Side-chain swaps in a nanobody designed against a RidA family protein

A leucine on a surface loop of the target, a RidA family protein, offers a hydrophobic foothold in a largely polar site. The structures and binding changes described here are all computational estimates, which only experiment could confirm.

Target sequence: MVNSIYSKNLPTHENPIPHAAKVNNLIMSSAISGKDKNTGLYSPEKESQIKIAFKYFRELLASCNCSPQDVIKIDMFFQDKNDRTLVNKFWEETYPNINLRPARHSHQSALPKGCIFQITFTALKKD

Starting nanobody: QVQLVESGGGSVQAGGSLRLSCAASGYTDSTYAMAWFRQAPGKGDERVAVIDLRDGETNYADSVKGRFTISQDNAKNTVYLQMNSLKPEDTALYYCASISGISTGVVDYNWGQGTQVTVSS

Numbering runs sequentially along each chain, not by an antibody scheme. The leucine, target Leu41, lies against binder Tyr32 in CDR1 and Val50 and Asp52 in CDR2. Nearby, binder Asp55 and Glu57 form salt bridges with target Lys113, while CDR3 reaches toward a helix bearing target Glu47, Ser48, Lys51 and Ile52. Each variant is built on and compared with the baseline, the best design so far, which is initially this nanobody.

D55N/Y109F is predicted to weaken binding greatly. In the baseline, CDR2 Asp55 pairs with target Lys113, and CDR3 Tyr109 hydrogen bonds to target Asp36. The swaps remove a charge and a hydroxyl, but the variant has no reliable pose to show which loss matters.

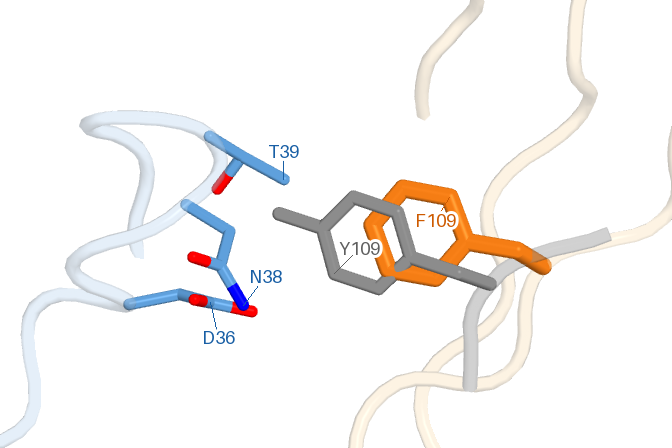
Y109F near target Asp36, Asn38 and Thr39, with the old side chain gray, the new one orange and target residues blue. Only one of the repeated predictions is pictured each time, with dashes for its possible hydrogen bonds; the text follows the consensus of the predictions, so the two can differ.

E57I/G105A is predicted to weaken binding. In CDR2, Ile57 only grazes target Lys113, where glutamate forms a salt bridge. In CDR3, Ala105 stays as loosely engaged with target Ser48 and Lys51 as glycine is, so a charge pair appears to be lost without compensation.

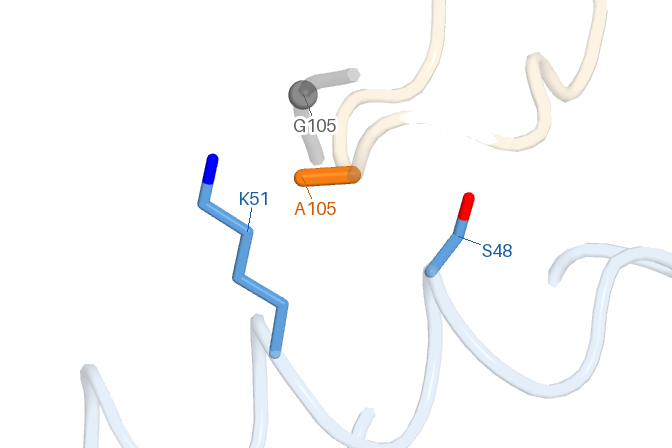
G105A beside target Ser48 and Lys51.

For E57I/T104I, much weaker binding is predicted. The binder again gives up the charge that Glu57 presents to target Lys113, and CDR3 Thr104, which brushes target Lys51, becomes larger and nonpolar. The new contacts cannot be placed with confidence.

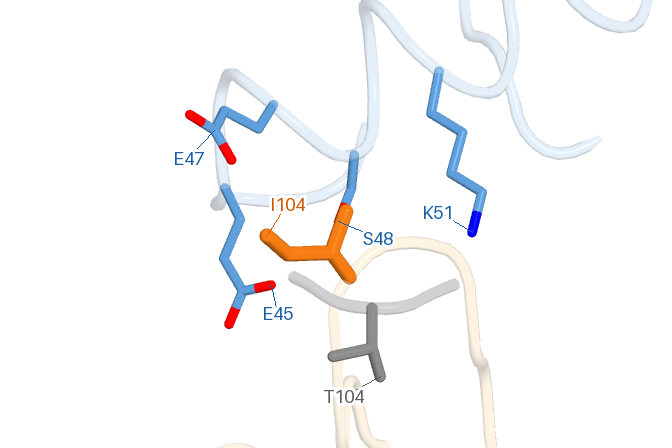
T104I near target Glu45, Glu47, Ser48 and Lys51.

The pairing D55N/T104I is also predicted to weaken binding sharply. It neutralizes binder Asp55, a partner of target Lys113, and yields no dependable pose. Isoleucine at binder position 104 may suit the charged helix poorly, although neither variant tests it alone.

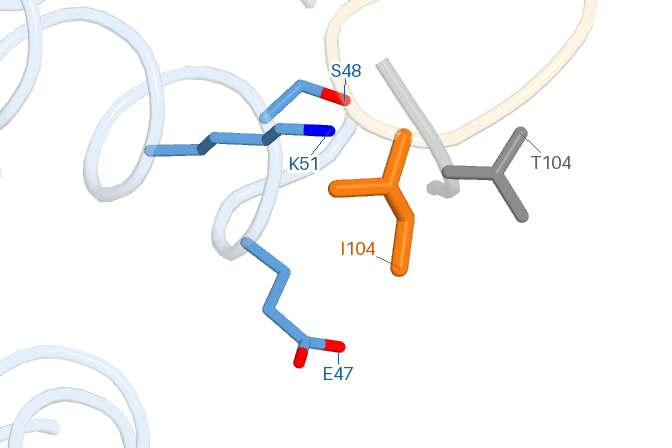
T104I with target Glu47, Ser48 and Lys51.

With G101L/T104I, predicted binding weakens severely. In the baseline, CDR3 Gly101 skims target Ser43 and Glu45, and Thr104 skims target Lys51. Both swaps add hydrophobic bulk opposite polar residues, but the resulting complex is too uncertain to interpret.

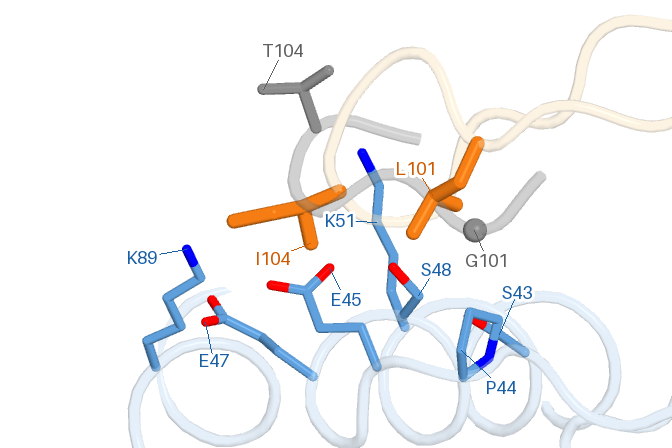
G101L and T104I near target Ser43, Pro44, Glu45, Glu47, Ser48 and Lys51.

G101L/G105A is predicted to weaken binding by a wide margin. It replaces CDR3 glycines that lightly touch the target, one at Ser43 and Glu45 and the other at Ser48 and Lys51. Glycine permits unusual backbone shapes, so losing both may restrict the loop in this sequence, though no trustworthy pose confirms it.

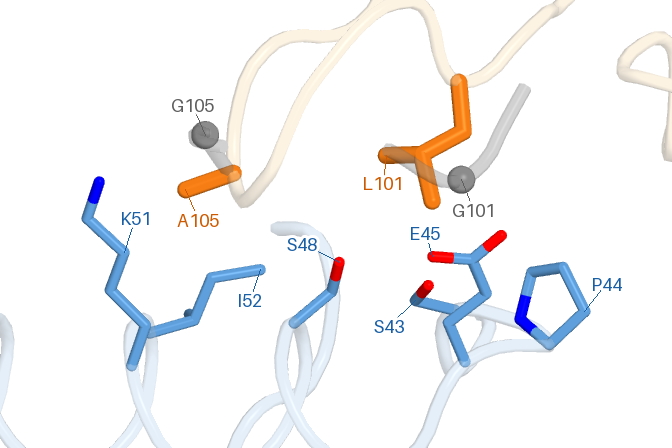
G101L and G105A with target Ser43, Glu45, Ser48, Lys51 and Ile52.

Variant G101E/S103K is predicted to weaken binding. Its CDR3 swaps put an acid where Gly101 grazes target Glu45 and a base where Ser103 grazes target Glu47. The first could repel and the second attract, but the binder's placement is unresolved.

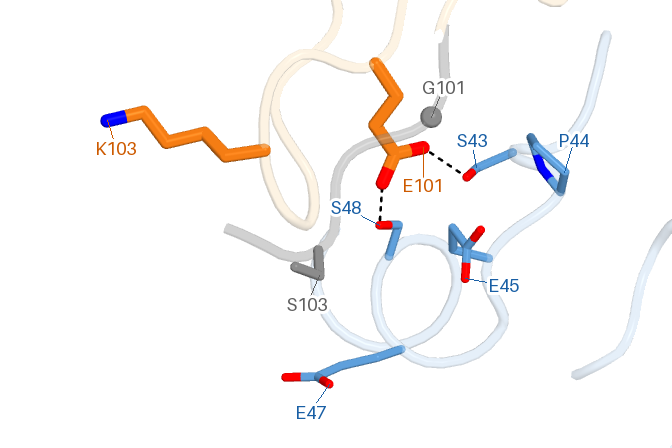
G101E and S103K near target Ser43, Glu45 and Glu47.

A large weakening of binding is predicted for D52Y/R54K. In the baseline CDR2, Asp52 rests against target Leu41 and Arg54 hydrogen bonds to the backbone of target Tyr42. Tyrosine may be too bulky, and lysine may not reproduce arginine's bonding geometry. Without a credible pose, both ideas remain conjecture.

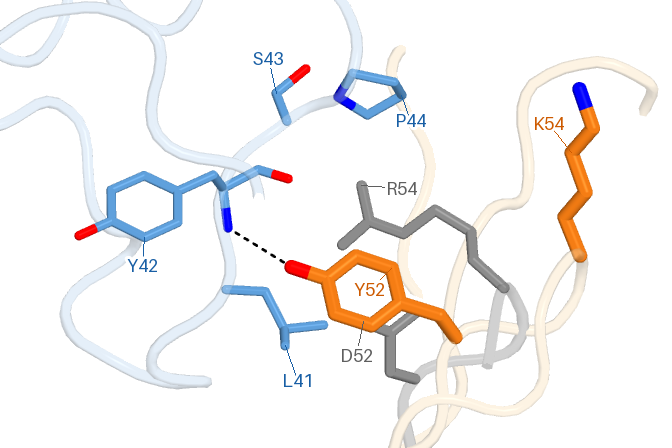
D52Y and R54K beside target Leu41, Tyr42, Ser43 and Pro44.

D55N/G101L is predicted to strengthen binding, and becomes the baseline. Binder Asn55 trades the salt bridge to target Lys113 for packing and a backbone hydrogen bond, while Leu101 lies against target Glu45, which glycine hardly reaches. The pose also shifts. Framework Arg47 gains contact with target Thr39 and the Lys37 backbone, binder Arg54 meets target Pro44, and binder Tyr32 leaves target Leu41, Tyr42 and Ser43. Each swap fares badly with other partners, so the benefit may depend on this rearrangement.

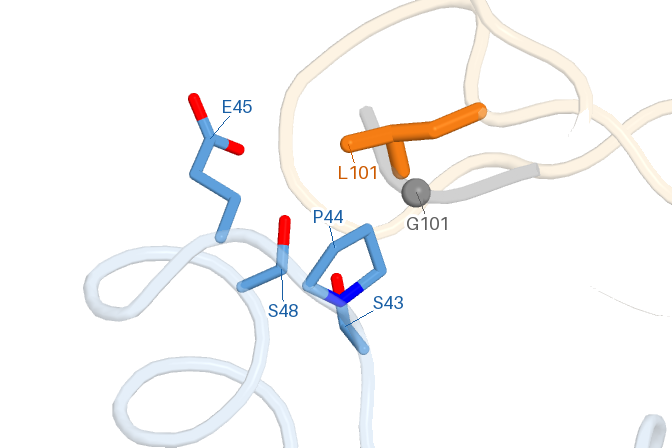
G101L near target Ser43, Pro44, Glu45 and Ser48.

On this baseline, E57I/G105A is predicted to strengthen binding, and both swaps are carried forward. Binder Ala105 keeps the backbone hydrogen bond that Gly105 now makes to target Ser48, and adds packing against Ser48, Lys51 and Ile52. Binder Ile57 settles against target Lys113, while Asn55 loses its packing there. The earlier shift plausibly explains why the same pair now has the opposite effect. Binder Glu57 already lies on target Leu41 with no salt bridge to lose, and position 105 sits close enough to the helix for a methyl group to matter.

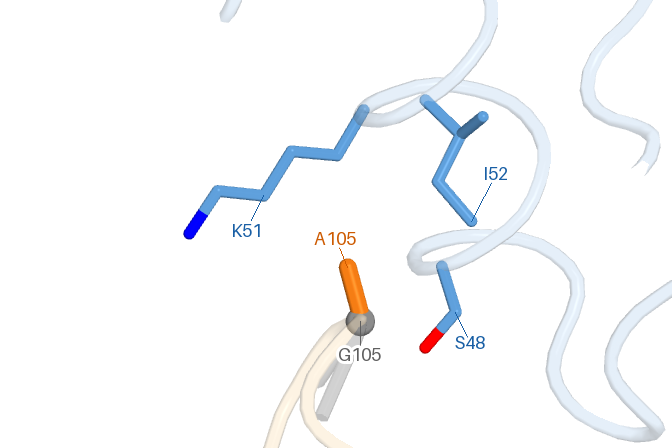
G105A with target Ser48, Lys51 and Ile52.

I57V/V107G is predicted to weaken binding greatly. Binder Val57 still reaches target Lys113 and also touches Leu41, but CDR3 Gly107 cannot replace valine's contact with target Thr39. Binder Ile99 also leaves Thr39, and binder Asn59 loses its hold on target Gly40. This suggests a loosened grip on the target loop, although the swaps are not tested separately.

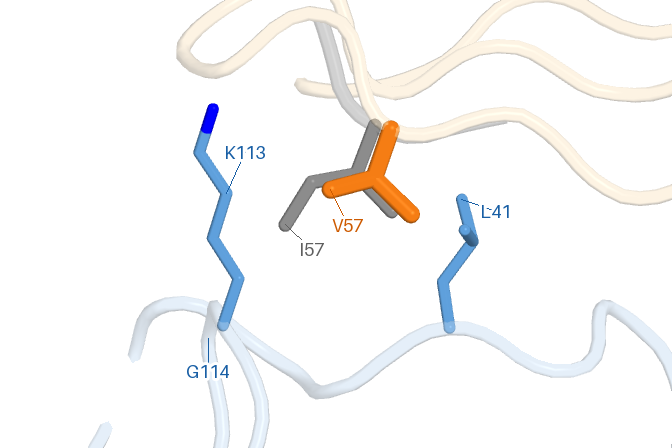
I57V near target Leu41, Lys113 and Gly114.

Predicted binding is far weaker with R54V/A105Q. Valine shortens the binder side chain that lies on target Pro44, and glutamine puts a long polar group where Ala105 fits against target Ser48, Lys51 and Ile52. Crowding at the helix is plausible, but no reliable structure emerges.

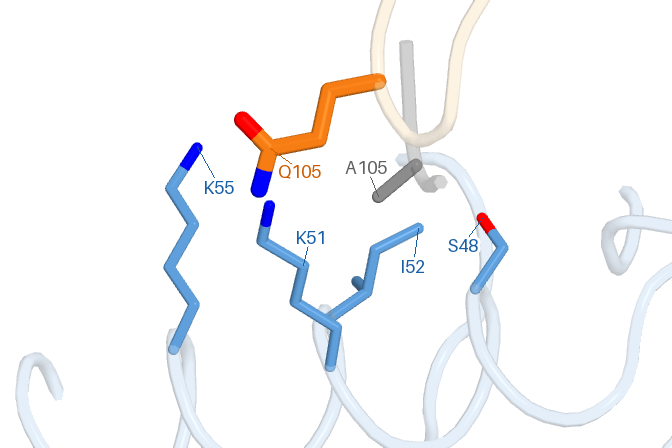
A105Q beside target Ser48, Lys51, Ile52 and Lys55.

The CDR2 pair V50I/N59W is predicted to weaken binding severely. Binder Ile50 keeps target Leu41 and adds Thr39. Binder Trp59 covers target Thr39 and Gly40 but lacks asparagine's hydrogen bond to the Gly40 backbone. Meanwhile binder Arg47 and Ile99 lose their contacts with Thr39, including a backbone hydrogen bond from Arg47. The added bulk seems to displace better-matched interactions.

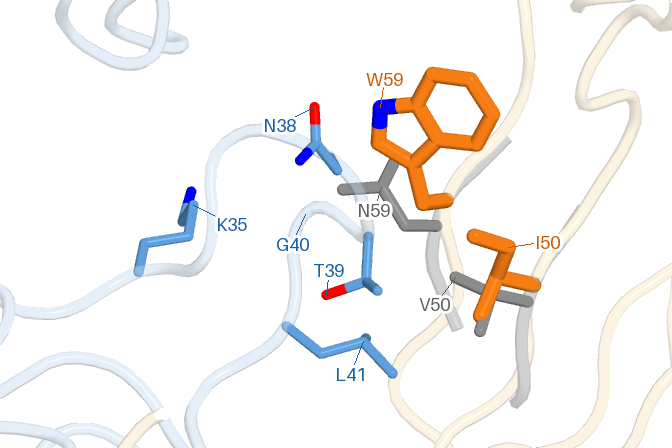
V50I and N59W with target Asn38, Thr39, Gly40 and Leu41.

For N59P/I99K, the prediction is much weaker binding. Proline cannot donate a hydrogen bond to target Gly40 as binder Asn59 can, and lysine brings a charge to where CDR3 Ile99 rests on target Thr39. Either could be disruptive, and the variant's own pose is uncertain.

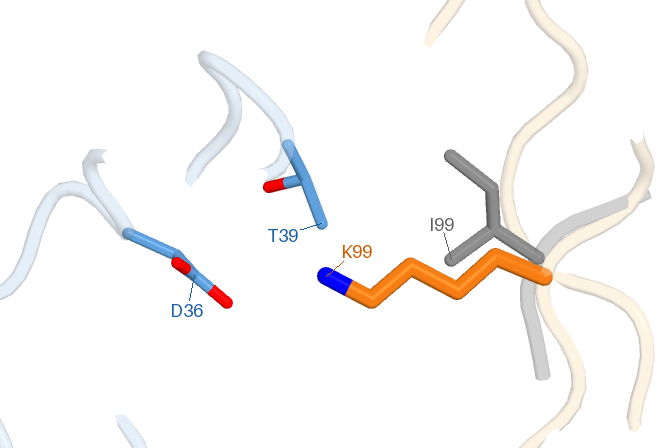
I99K near target Asp36 and Thr39, with the variant laid onto the baseline pose.

I99S/T104H is predicted to weaken binding sharply. Serine removes most of the hydrocarbon that binder Ile99 offers target Thr39. Histidine puts a ring in place of binder Thr104, which in this baseline sits against target Glu47 and Lys51. The model cannot place the variant well enough to separate these effects.

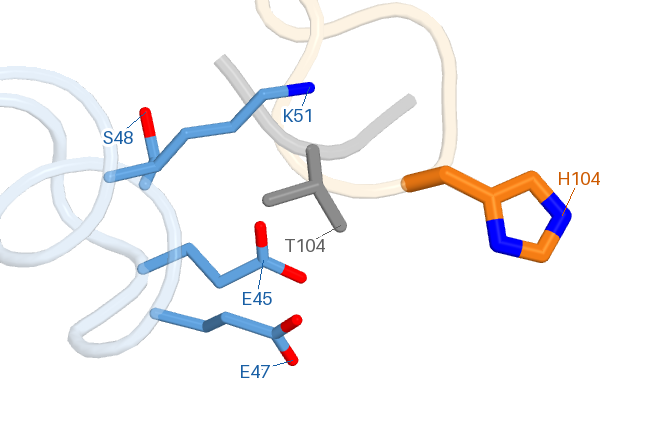
T104H near target Glu45, Glu47, Ser48 and Lys51.

R54G/A105G is predicted to weaken binding. Binder Gly54 makes no lasting contact where arginine meets target Pro44. Binder Gly105 retains the backbone hydrogen bond to target Ser48 but loses alanine's packing on the helix. Around target Thr39, binder Arg47 lets go as Val50 and Asn59 engage, an exchange that apparently does not make up for the missing side chains.

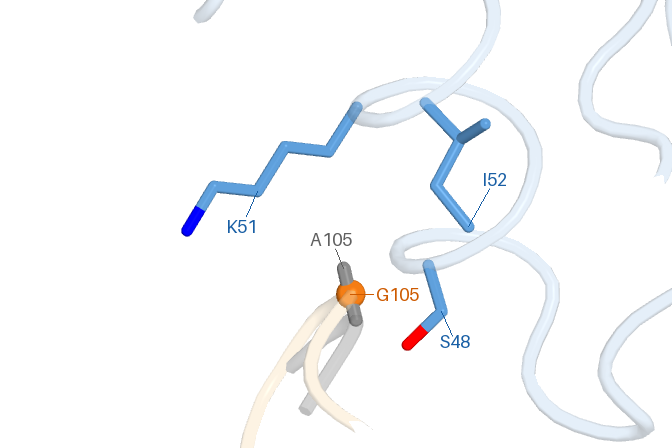
A105G with target Ser48, Lys51 and Ile52.

With N59H/T104N, binding is predicted to weaken greatly. Both binder positions stay polar but change shape, Asn59 where it bonds to the backbone of target Gly40 and Thr104 where it meets target Glu47 and Lys51. Polarity alone may not suffice, though there is no dependable pose to explain the loss.

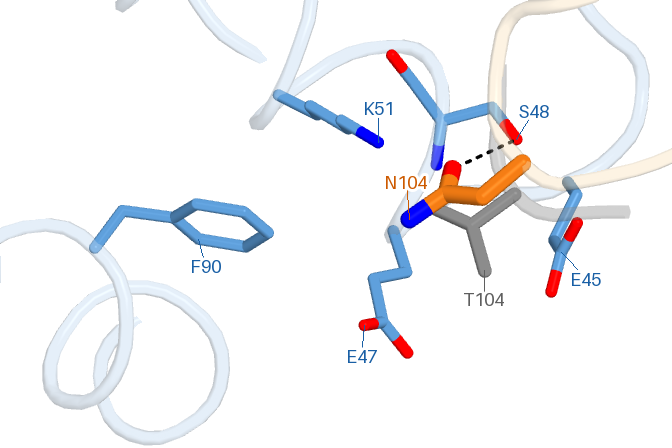
T104N near target Glu45, Glu47, Ser48, Lys51 and Phe90.

The best design overall carries D55N/E57I/G101L/G105A. It is predicted to bind far more strongly than the starting nanobody, and its interface is modelled with moderate confidence.

Final nanobody: QVQLVESGGGSVQAGGSLRLSCAASGYTDSTYAMAWFRQAPGKGDERVAVIDLRNGITNYADSVKGRFTISQDNAKNTVYLQMNSLKPEDTALYYCASISLISTAVVDYNWGQGTQVTVSS

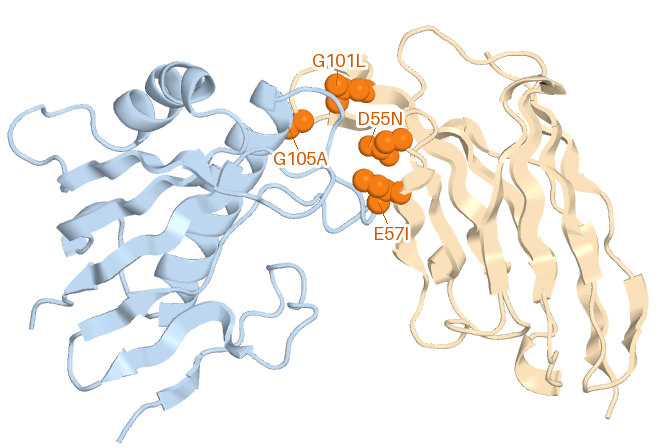
The whole final complex, with the target pale blue, the binder pale orange and the side chains changed from the start as orange spheres.

The predictions favor a binder that holds the target loop from Asn38 to Leu41 through backbone hydrogen bonds and moderately sized packing groups. Binder Arg47, Asn59 and Tyr109 supply the hydrogen bonds. The aliphatic Ile99 and Val107 cover target Thr39, and binder Val50 and Asp52 meet target Leu41. Further along, binder Tyr32 and Arg54 lie against target Pro44.

Around this core, the favored design meets charged target residues mainly through packing, with binder Ile57 on Lys113, Leu101 on Glu45 and the compact Thr104 on Glu47 and Lys51. At binder position 105, alanine appears to be the best fit of those tried for target Ser48, Lys51 and Ile52. These preferences depend on context, since E57I/G105A helps only once D55N/G101L is present.

The predictions disfavor variants that enlarge binder positions 50, 52 or 59, strip packing groups from 54, 99 or 107, replace Thr104, or add charges to CDR3 at the positions tried. Because every swap comes with a partner, these are preferences among combinations, and the share owed to any single side chain remains an inference.